Client: An arginine stands out on one helix of my target, a GntR-type helix-turn-helix domain protein from Actinomycetota, beside a patch of alanines and a leucine. I have a nanobody design for that site.

Target: MVRLDVVSVIDAVTADLRARVLSGDLPPGQALVETDVAGRYDVARPTAKAAIENLVRERLLERSAHKTARVMRLTPEDARDIYRSRAVIEAEALRVLARTRVVPPAARAANAEIAALTDASPRDAVDPDMRFHASLVDAIGSERTTRMYRSLVSEVVLCMSQVQGASLLPTEVIVAEHERLLELIEAGEGDAAAALLGEHIGRARERLVERLGGEPGPEASAPSSVLRASGGGEDTAGA

Starting nanobody: QVQLVESGGGLVQPGRSLRLSCAASGYTGRIYLAAWYRQAPGKQRELVASIEFLDEKGYADSVKGRFTISRDNGKNTVYLQMNSLKPEDTAVYYCNVIVDDYWGQGTQVTVSS

Computed backbone of the complex, before any changes:
Amino acid sequence: MVRLDVVSVIDAVTADLRARVLSGDLPPGQALVETDVAGRYDVARPTAKAAIENLVRERLLERSAHKTARVMRLTPEDARDIYRSRAVIEAEALRVLARTRVVPPAARAANAEIAALTDASPRDAVDPDMRFHASLVDAIGSERTTRMYRSLVSEVVLCMSQVQGASLLPTEVIVAEHERLLELIEAGEGDAAAALLGEHIGRARERLVERLGGEPGPEASAPSSVLRASGGGEDTAGA
Amino acid sequence: QVQLVESGGGLVQPGRSLRLSCAASGYTGRIYLAAWYRQAPGKQRELVASIEFLDEKGYADSVKGRFTISRDNGKNTVYLQMNSLKPEDTAVYYCNVIVDDYWGQGTQVTVSS
Repeated sequence: MVRLDVVSVIDAVTADLRARVLSGDLPPGQALVETDVAGRYDVARPTAKAAIENLVRERLLERSAHKTARVMRLTPEDARDIYRSRAVIEAEALRVLARTRVVPPAARAANAEIAALTDASPRDAVDPDMRFHASLVDAIGSERTTRMYRSLVSEVVLCMSQVQGASLLPTEVIVAEHERLLELIEAGEGDAAAALLGEHIGRARERLVERLGGEPGPEASAPSSVLRASGGGEDTAGA
Repeated sequence: QVQLVESGGGLVQPGRSLRLSCAASGYTGRIYLAAWYRQAPGKQRELVASIEFLDEKGYADSVKGRFTISRDNGKNTVYLQMNSLKPEDTAVYYCNVIVDDYWGQGTQVTVSS
């Protein structure tokens, strides 16, 4: 007889551990030992092992042969690879949505949430920012694409947890560029939307690379084309 | 000091609905996982429903199709909509925000004719 509650228990432990890794409660390099996990959750060791293996497959934990799994410590090269993969998937999602000119309501809601942040730290924008991008990918209606992309989002959130309080772009830039993406979708301008996305992601990518201790490319200092065109943005009063 | 406050329980007849709320007062962090558990007298506490930060949801088999977990994306509040309630759903319901293992006092749900 197959016990479905055993499968549910593995999933529950996996979700709990994932949340603790993504929140930083289990910090980079932290060992996850099977017996400690089994004791913490009051589960059998095979259950704890399966949950740890799930997180290794999700690239949230890493394990060398014969060694304990540890919370992944992401490198600047990892960040570029993650963000390159985001750009590929997200750009295609924008082109698909532009063909029908349909903006998902969840994307508007996520951008409105970002716009409502006032005295919040820049880190507070990470969740609604990722919800904005994920909602666009979800809206193309491809279950496999959605599943693949959500694994990438987890790795992005892990990157952001490891750079401590780092919104990669100012909130006003995020809101304005997101709004412009939605306008381009409604206008059927898929290639223009993809190009703006490339600028948006490329700037964030290279700033993340710098915060992880890498040498950023020139994109890190590029001003927003949306705010620069509107006359707003990064100008400061002269001293 | 973080406190979780569950509300919305009560005595209802079979087939009726209840909506539970869980508010995290004093909590300023992000919720990456929230869950509802229940414990009937003489039984172990069991997971009922969970929701992750991208709204990935999980349900116990006994409640699938009847219960819906949700959250207000602008608040630290988690909901459990319980439809088509059965006597077997009678329990104290607890919410849990996994980061820092906060638990509330629970809210009683009693389903009886």

Consultant: That is the target's R18. The structures and binding effects we discuss may be plausible, but all are computed and none is measured.

Client: Round one makes Y32E and F53R in the binder. Y32 rests on target A19, L22, S23 and V157, and F53 on L22 and V157. Is predicted binding weaker or stronger?

Consultant: Far weaker, with no reliable pose, so the start remains the baseline. Two charges probably suit this largely nonpolar patch poorly.

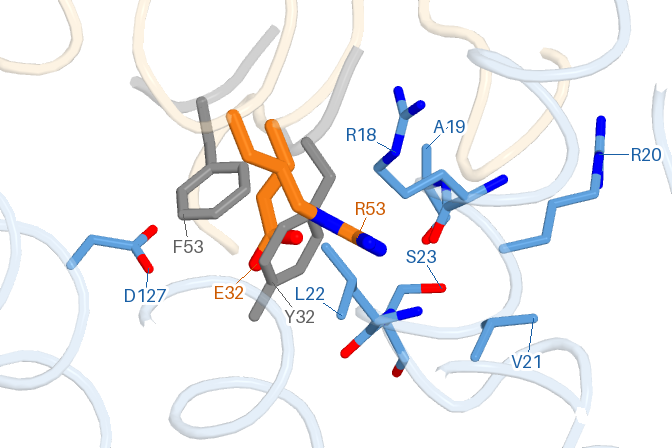
Y32E and F53R overlaid on the earlier pose near target A19, L22 and S23, with old side chains gray, new ones orange and target residues blue. Each close-up shows one of several predicted models, with close polar atoms joined by dashes; a bond that most other predictions lack is treated as absent in the text.

Client: Consider Y32R with V99Y. Y32 covers that same patch, while V99 grazes target A19 and S23. Does the pair raise, lower or preserve predicted binding?

Consultant: It lowers it. Binder R32 forms a salt bridge with target D127 and a hydrogen bond to L22's backbone, while Y99 only brushes target R20. The polar gains may not repay the lost tyrosine packing.

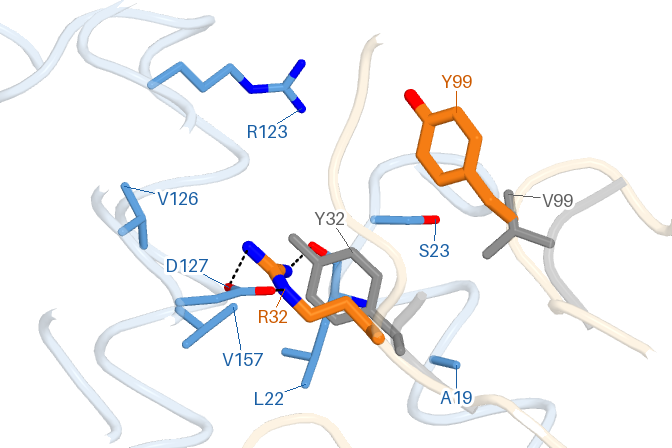
Y32R and V99Y with target A19, L22, S23 and D127.

Client: Next are R30S and V99P. R30 leans on target V126, and V99 skims A19 and S23. True or false: this variant is predicted to bind less tightly than the baseline.

Consultant: False; it is predicted to bind far more tightly and becomes the baseline. P99 settles on target S23, S30 hardly touches the target, and binder F53 trades target L22 for D127 and M130. Proline may steady the CDR3 loop and serine may relieve crowding, but their shares cannot be separated.

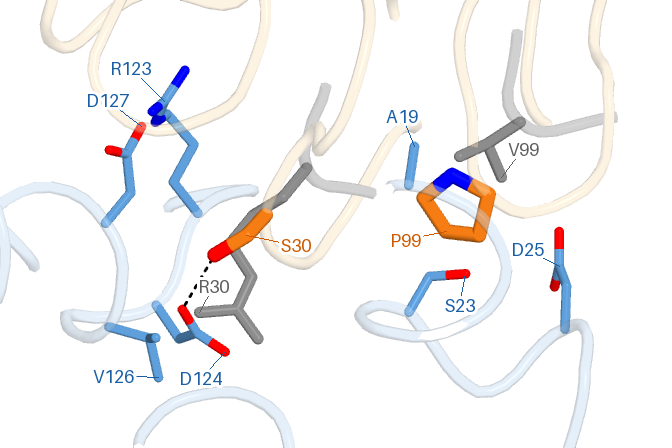
R30S and V99P with target S23, V126 and D127.

Client: What happens with F53W and L54F? F53 now contacts target V126, D127, M130 and V157, and L54 meets target M130, R131, R150 and V153.

Consultant: Binding is expected to deteriorate. W53 hydrogen-bonds to target D127, but binder R71 loses its salt bridge there. F54 gains target A134 while losing M130 and R131. The larger rings may fit less comfortably.

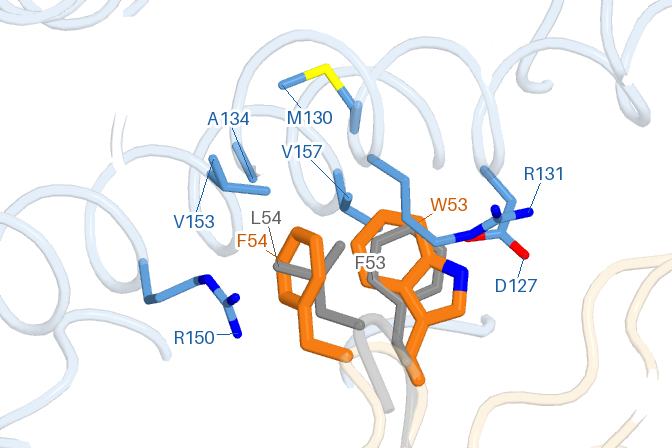
F53W and L54F with target D127, M130, R150 and V153.

Client: Weaker or stronger with I98V and D100G? I98 lies against target D16, A19 and R20. D100's backbone hydrogen-bonds to target D25, with their negative charges close together.

Consultant: Stronger in the prediction, so both join the baseline. V98 keeps target A19 and R20, and G100's backbone bonds to target R20 and D25. Removing the repulsion plausibly helps, though the smaller valine may contribute.

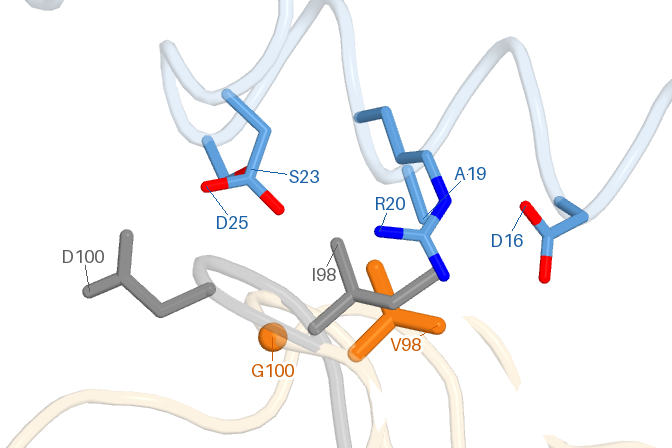
I98V and D100G with target A19, R20 and D25.

Client: Consider P99N and G100Q. P99 sits on target S23, and G100 makes those backbone bonds. Does modelled binding rise, fall or hold?

Consultant: It falls, and the pose shifts. N99 meets target R20, Q100 reaches target D16 and Y41, and binder F53 leaves target V126, D127 and M130. Proline and glycine may support a loop shape that their replacements do not.

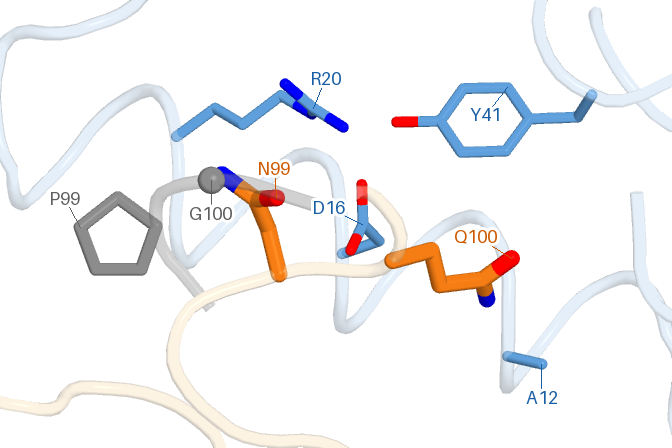
P99N and G100Q near target D16, R20 and Y41, with the old binder overlaid on the new pose.

Client: Round seven brings F53L and G58L. F53 touches target V126, D127, M130 and V157, while G58 has no steady partner. True or false: predicted binding is weaker than the baseline's.

Consultant: False; it is predicted to be stronger, and both mutations carry forward. L53 keeps target D127 and V157, L58 adds packing on target D11 and A12, and binder Y32 gains target V157. The wider footprint could explain this, although neither leucine is tested alone.

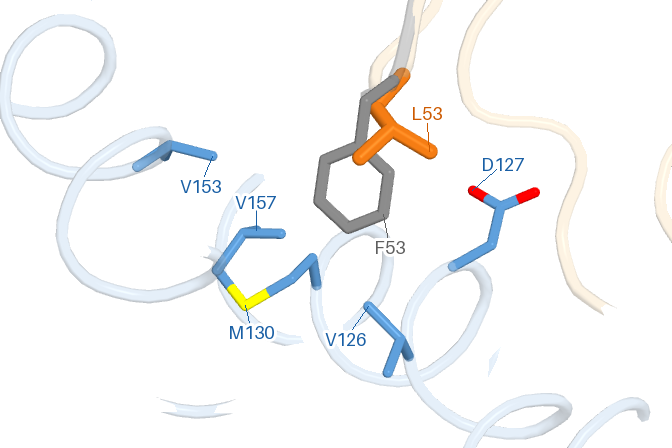
F53L with target D127, M130 and V157.

Client: What happens when the binder carries E52W and P99T? E52 lies against target A15 and forms a salt bridge with R18, and P99 rests on target S23.

Consultant: Predicted binding deteriorates sharply, and no dependable pose emerges. Tryptophan cannot replace the charge pairing, and threonine may loosen the loop.

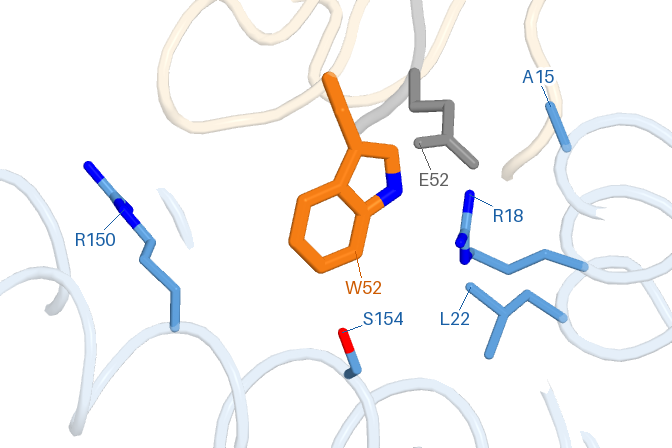
E52W with target A15, R18 and L22.

Client: Weaker or stronger with Y32I and L54F? Y32 spans target A19, L22, S23 and V157. L54 nestles among target M130, R131, A134, R150 and V153.

Consultant: Far weaker, as modelled, with a placement too uncertain to give contacts. Isoleucine may lack the tyrosine's reach, and phenylalanine may crowd the leucine's niche.

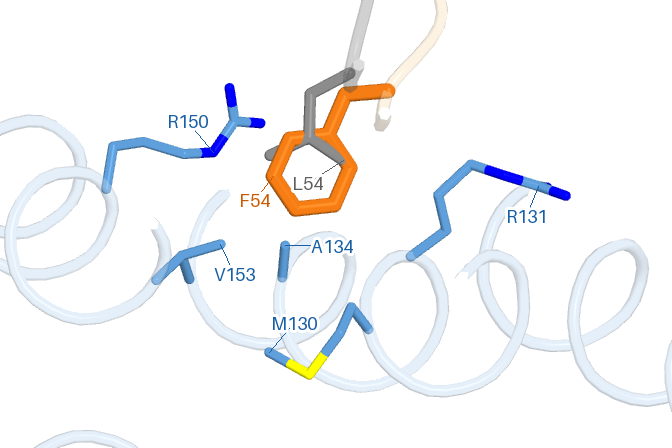
L54F with target M130, R131, A134, R150 and V153.

Client: Consider L53F with L54F. L53 touches target D127 and V157, and L54 occupies that same niche. Do they raise, lower or preserve expected binding?

Consultant: They lower it greatly, leaving no trustworthy pose. Earlier baselines accommodate F53, so suspicion falls on F54 or on having two adjacent rings.

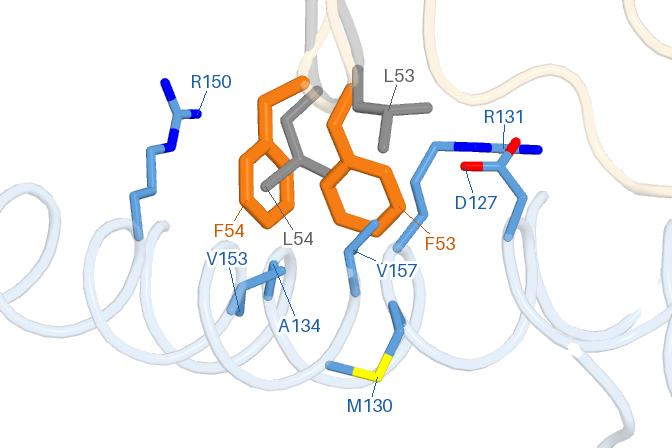
L53F and L54F with target D127, M130, V153 and V157.

Client: Now T28Y and P99Q. T28 grazes target D124, and P99 contacts target S23. True or false: computed binding is weaker than the baseline's.

Consultant: True, it is computed to be weaker. Y28 still only skims target D124. Q99 keeps target S23, but binder G100 loses its backbone bond to target R20, which suggests that proline helps position its neighbor.

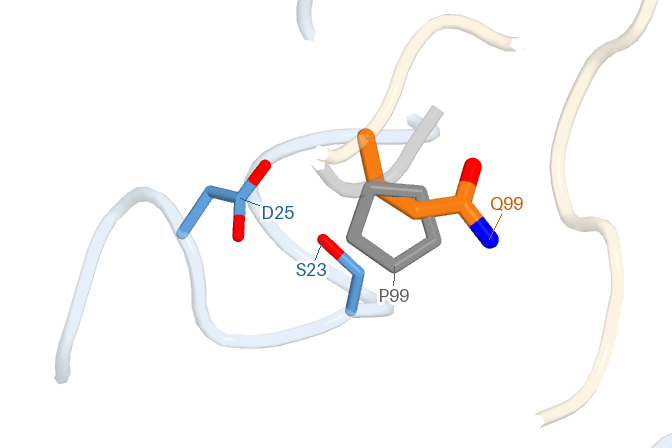
P99Q with target S23 and D25.

Client: What happens with L33F and E52R? L33 covers target A15 and A19, while E52 touches target A15 and pairs with R18.

Consultant: Binding is predicted to drop steeply, with no convincing pose. The charge reversal would put a binder arginine by target R18, and phenylalanine may be too bulky against the helix.

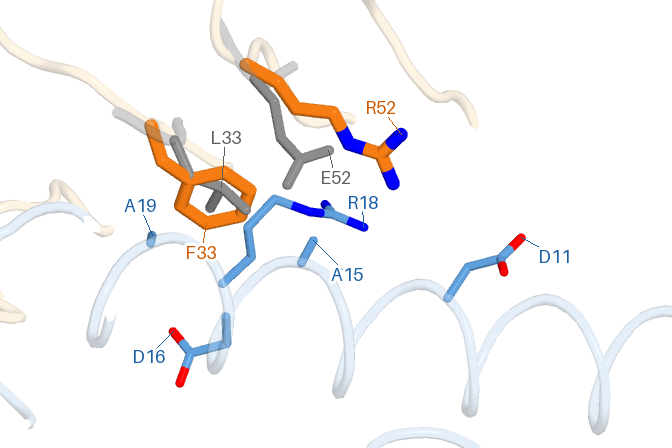
L33F and E52R with target A15, R18 and A19.

Client: Weaker or stronger with E52Y and P99H? Again, E52 meets target A15 and R18, and P99 meets target S23.

Consultant: Far weaker by prediction, and the binder cannot be placed with confidence. Losing both the salt bridge and the proline's rigidity is a likely cause, as in round eight.

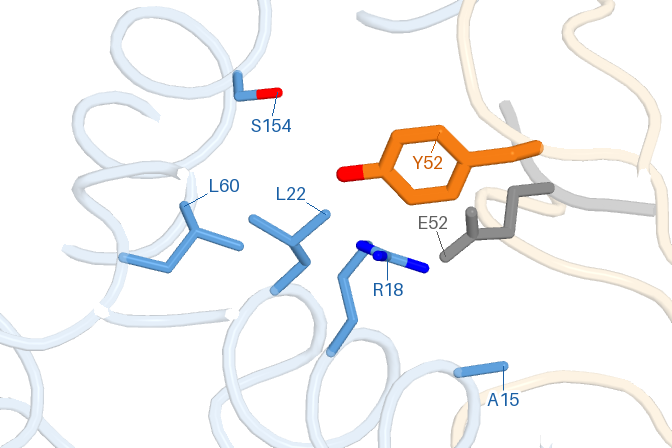
E52Y with target A15, R18 and L22.

Client: Consider L54H and P99S. L54 fills the niche around target M130 and V153, and P99 lies on target S23. Does predicted binding rise, fall or hold?

Consultant: It falls a long way, with no reliable pose to inspect. Polar histidine may suit the niche poorly, and serine may leave CDR3 too flexible.

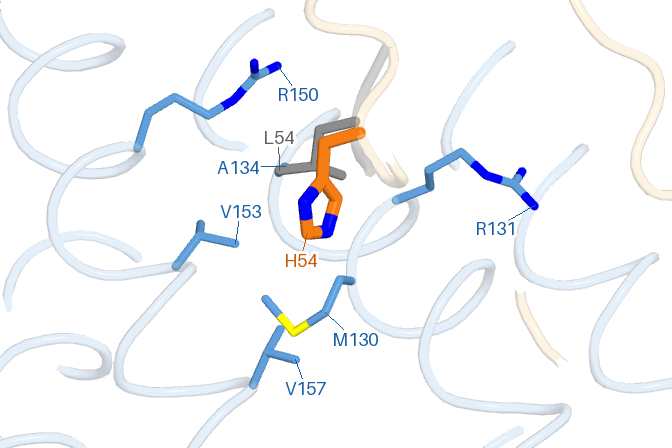
L54H overlaid on the earlier pose near target M130, R150 and V153.

Client: This round has S30F and L33S. S30 now hydrogen-bonds to the backbone of target R123 and D127, and L33 covers target A15 and A19. True or false: the variant is expected to bind less tightly.

Consultant: True, that is the prediction. F30 lies against target D124 and D127 and bonds to D124 through its backbone. However, S33 scarcely reaches target A19, and binder Y32 loses target A19 and V157. The lost packing probably outweighs the gains.

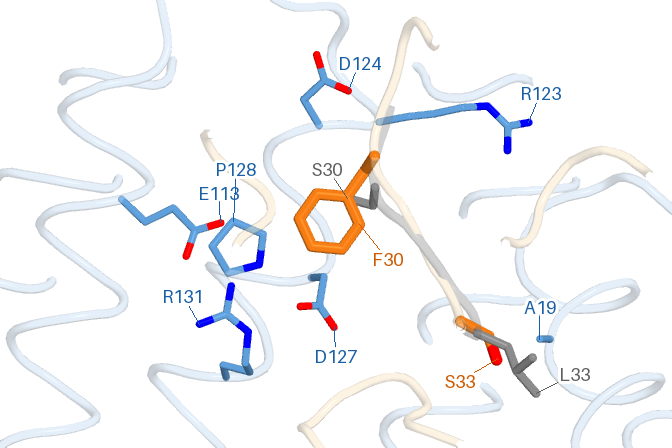
S30F and L33S with target A19, R123, D124 and D127.

Client: What happens with L53M and P99L? L53 contacts target D127 and V157, and P99 contacts target S23.

Consultant: Modelled binding deteriorates greatly. M53 keeps the same partners, but L99 only brushes target R20 and S23. Binder G100 loses its bond to target D25, and binder Y32 loses target V157. That points toward the proline's removal without clearing methionine.

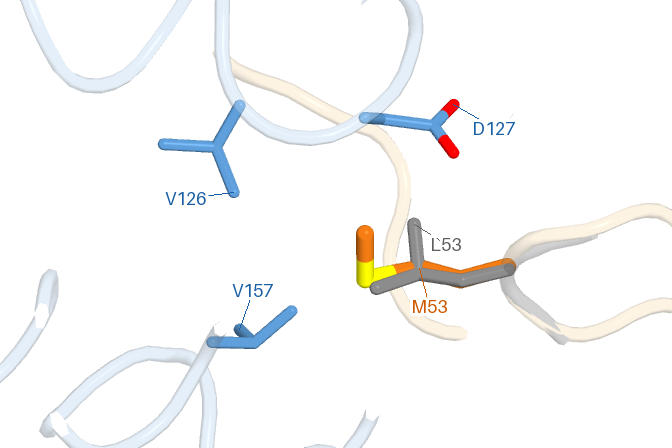
L53M with target V126, D127 and V157.

Client: Which design comes out best overall?

Consultant: The baseline from round seven, carrying R30S, F53L, G58L, I98V, P99 in place of V99, and D100G. It is predicted to bind far better than the start, with a confidently modelled interface.

Its sequence: QVQLVESGGGLVQPGRSLRLSCAASGYTGSIYLAAWYRQAPGKQRELVASIELLDEKLYADSVKGRFTISRDNGKNTVYLQMNSLKPEDTAVYYCNVVPGDYWGQGTQVTVSS

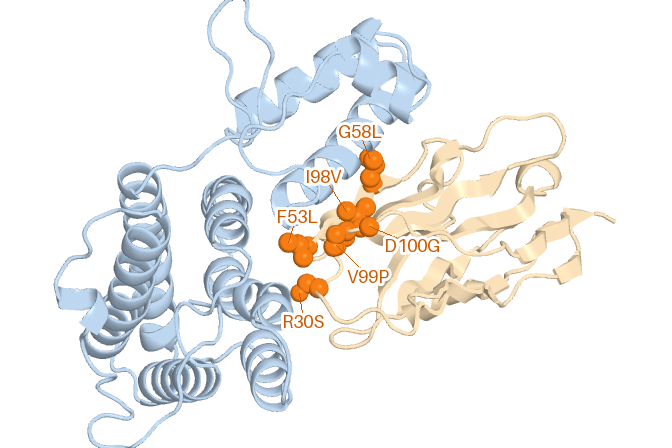
The whole final complex, with the target pale blue, the binder pale orange and side chains that differ from the start as orange spheres.

Client: So what does this target want from a binder?

Consultant: The predictions favor nonpolar cover on the target helix running through A12, A15, A19 and L22, supplied by binder Y32, L33 and L58, with an acidic E52 to meet target R18. They favor leucines at binder positions 53 and 54, the first against target D127 and V157 and the second in the niche around M130 and V153.

At the edges, they favor compact binder residues: S30 bonding to the target's backbone, and V98, P99 and G100 fitting along target R20, S23 and D25.

They disfavor charge at binder position 32, rings at 54, and loss of the glutamate at 52 or the proline at 99. An acid beside target D25 also looks unhelpful. Because every round pairs two mutations, each preference for a single position remains an inference.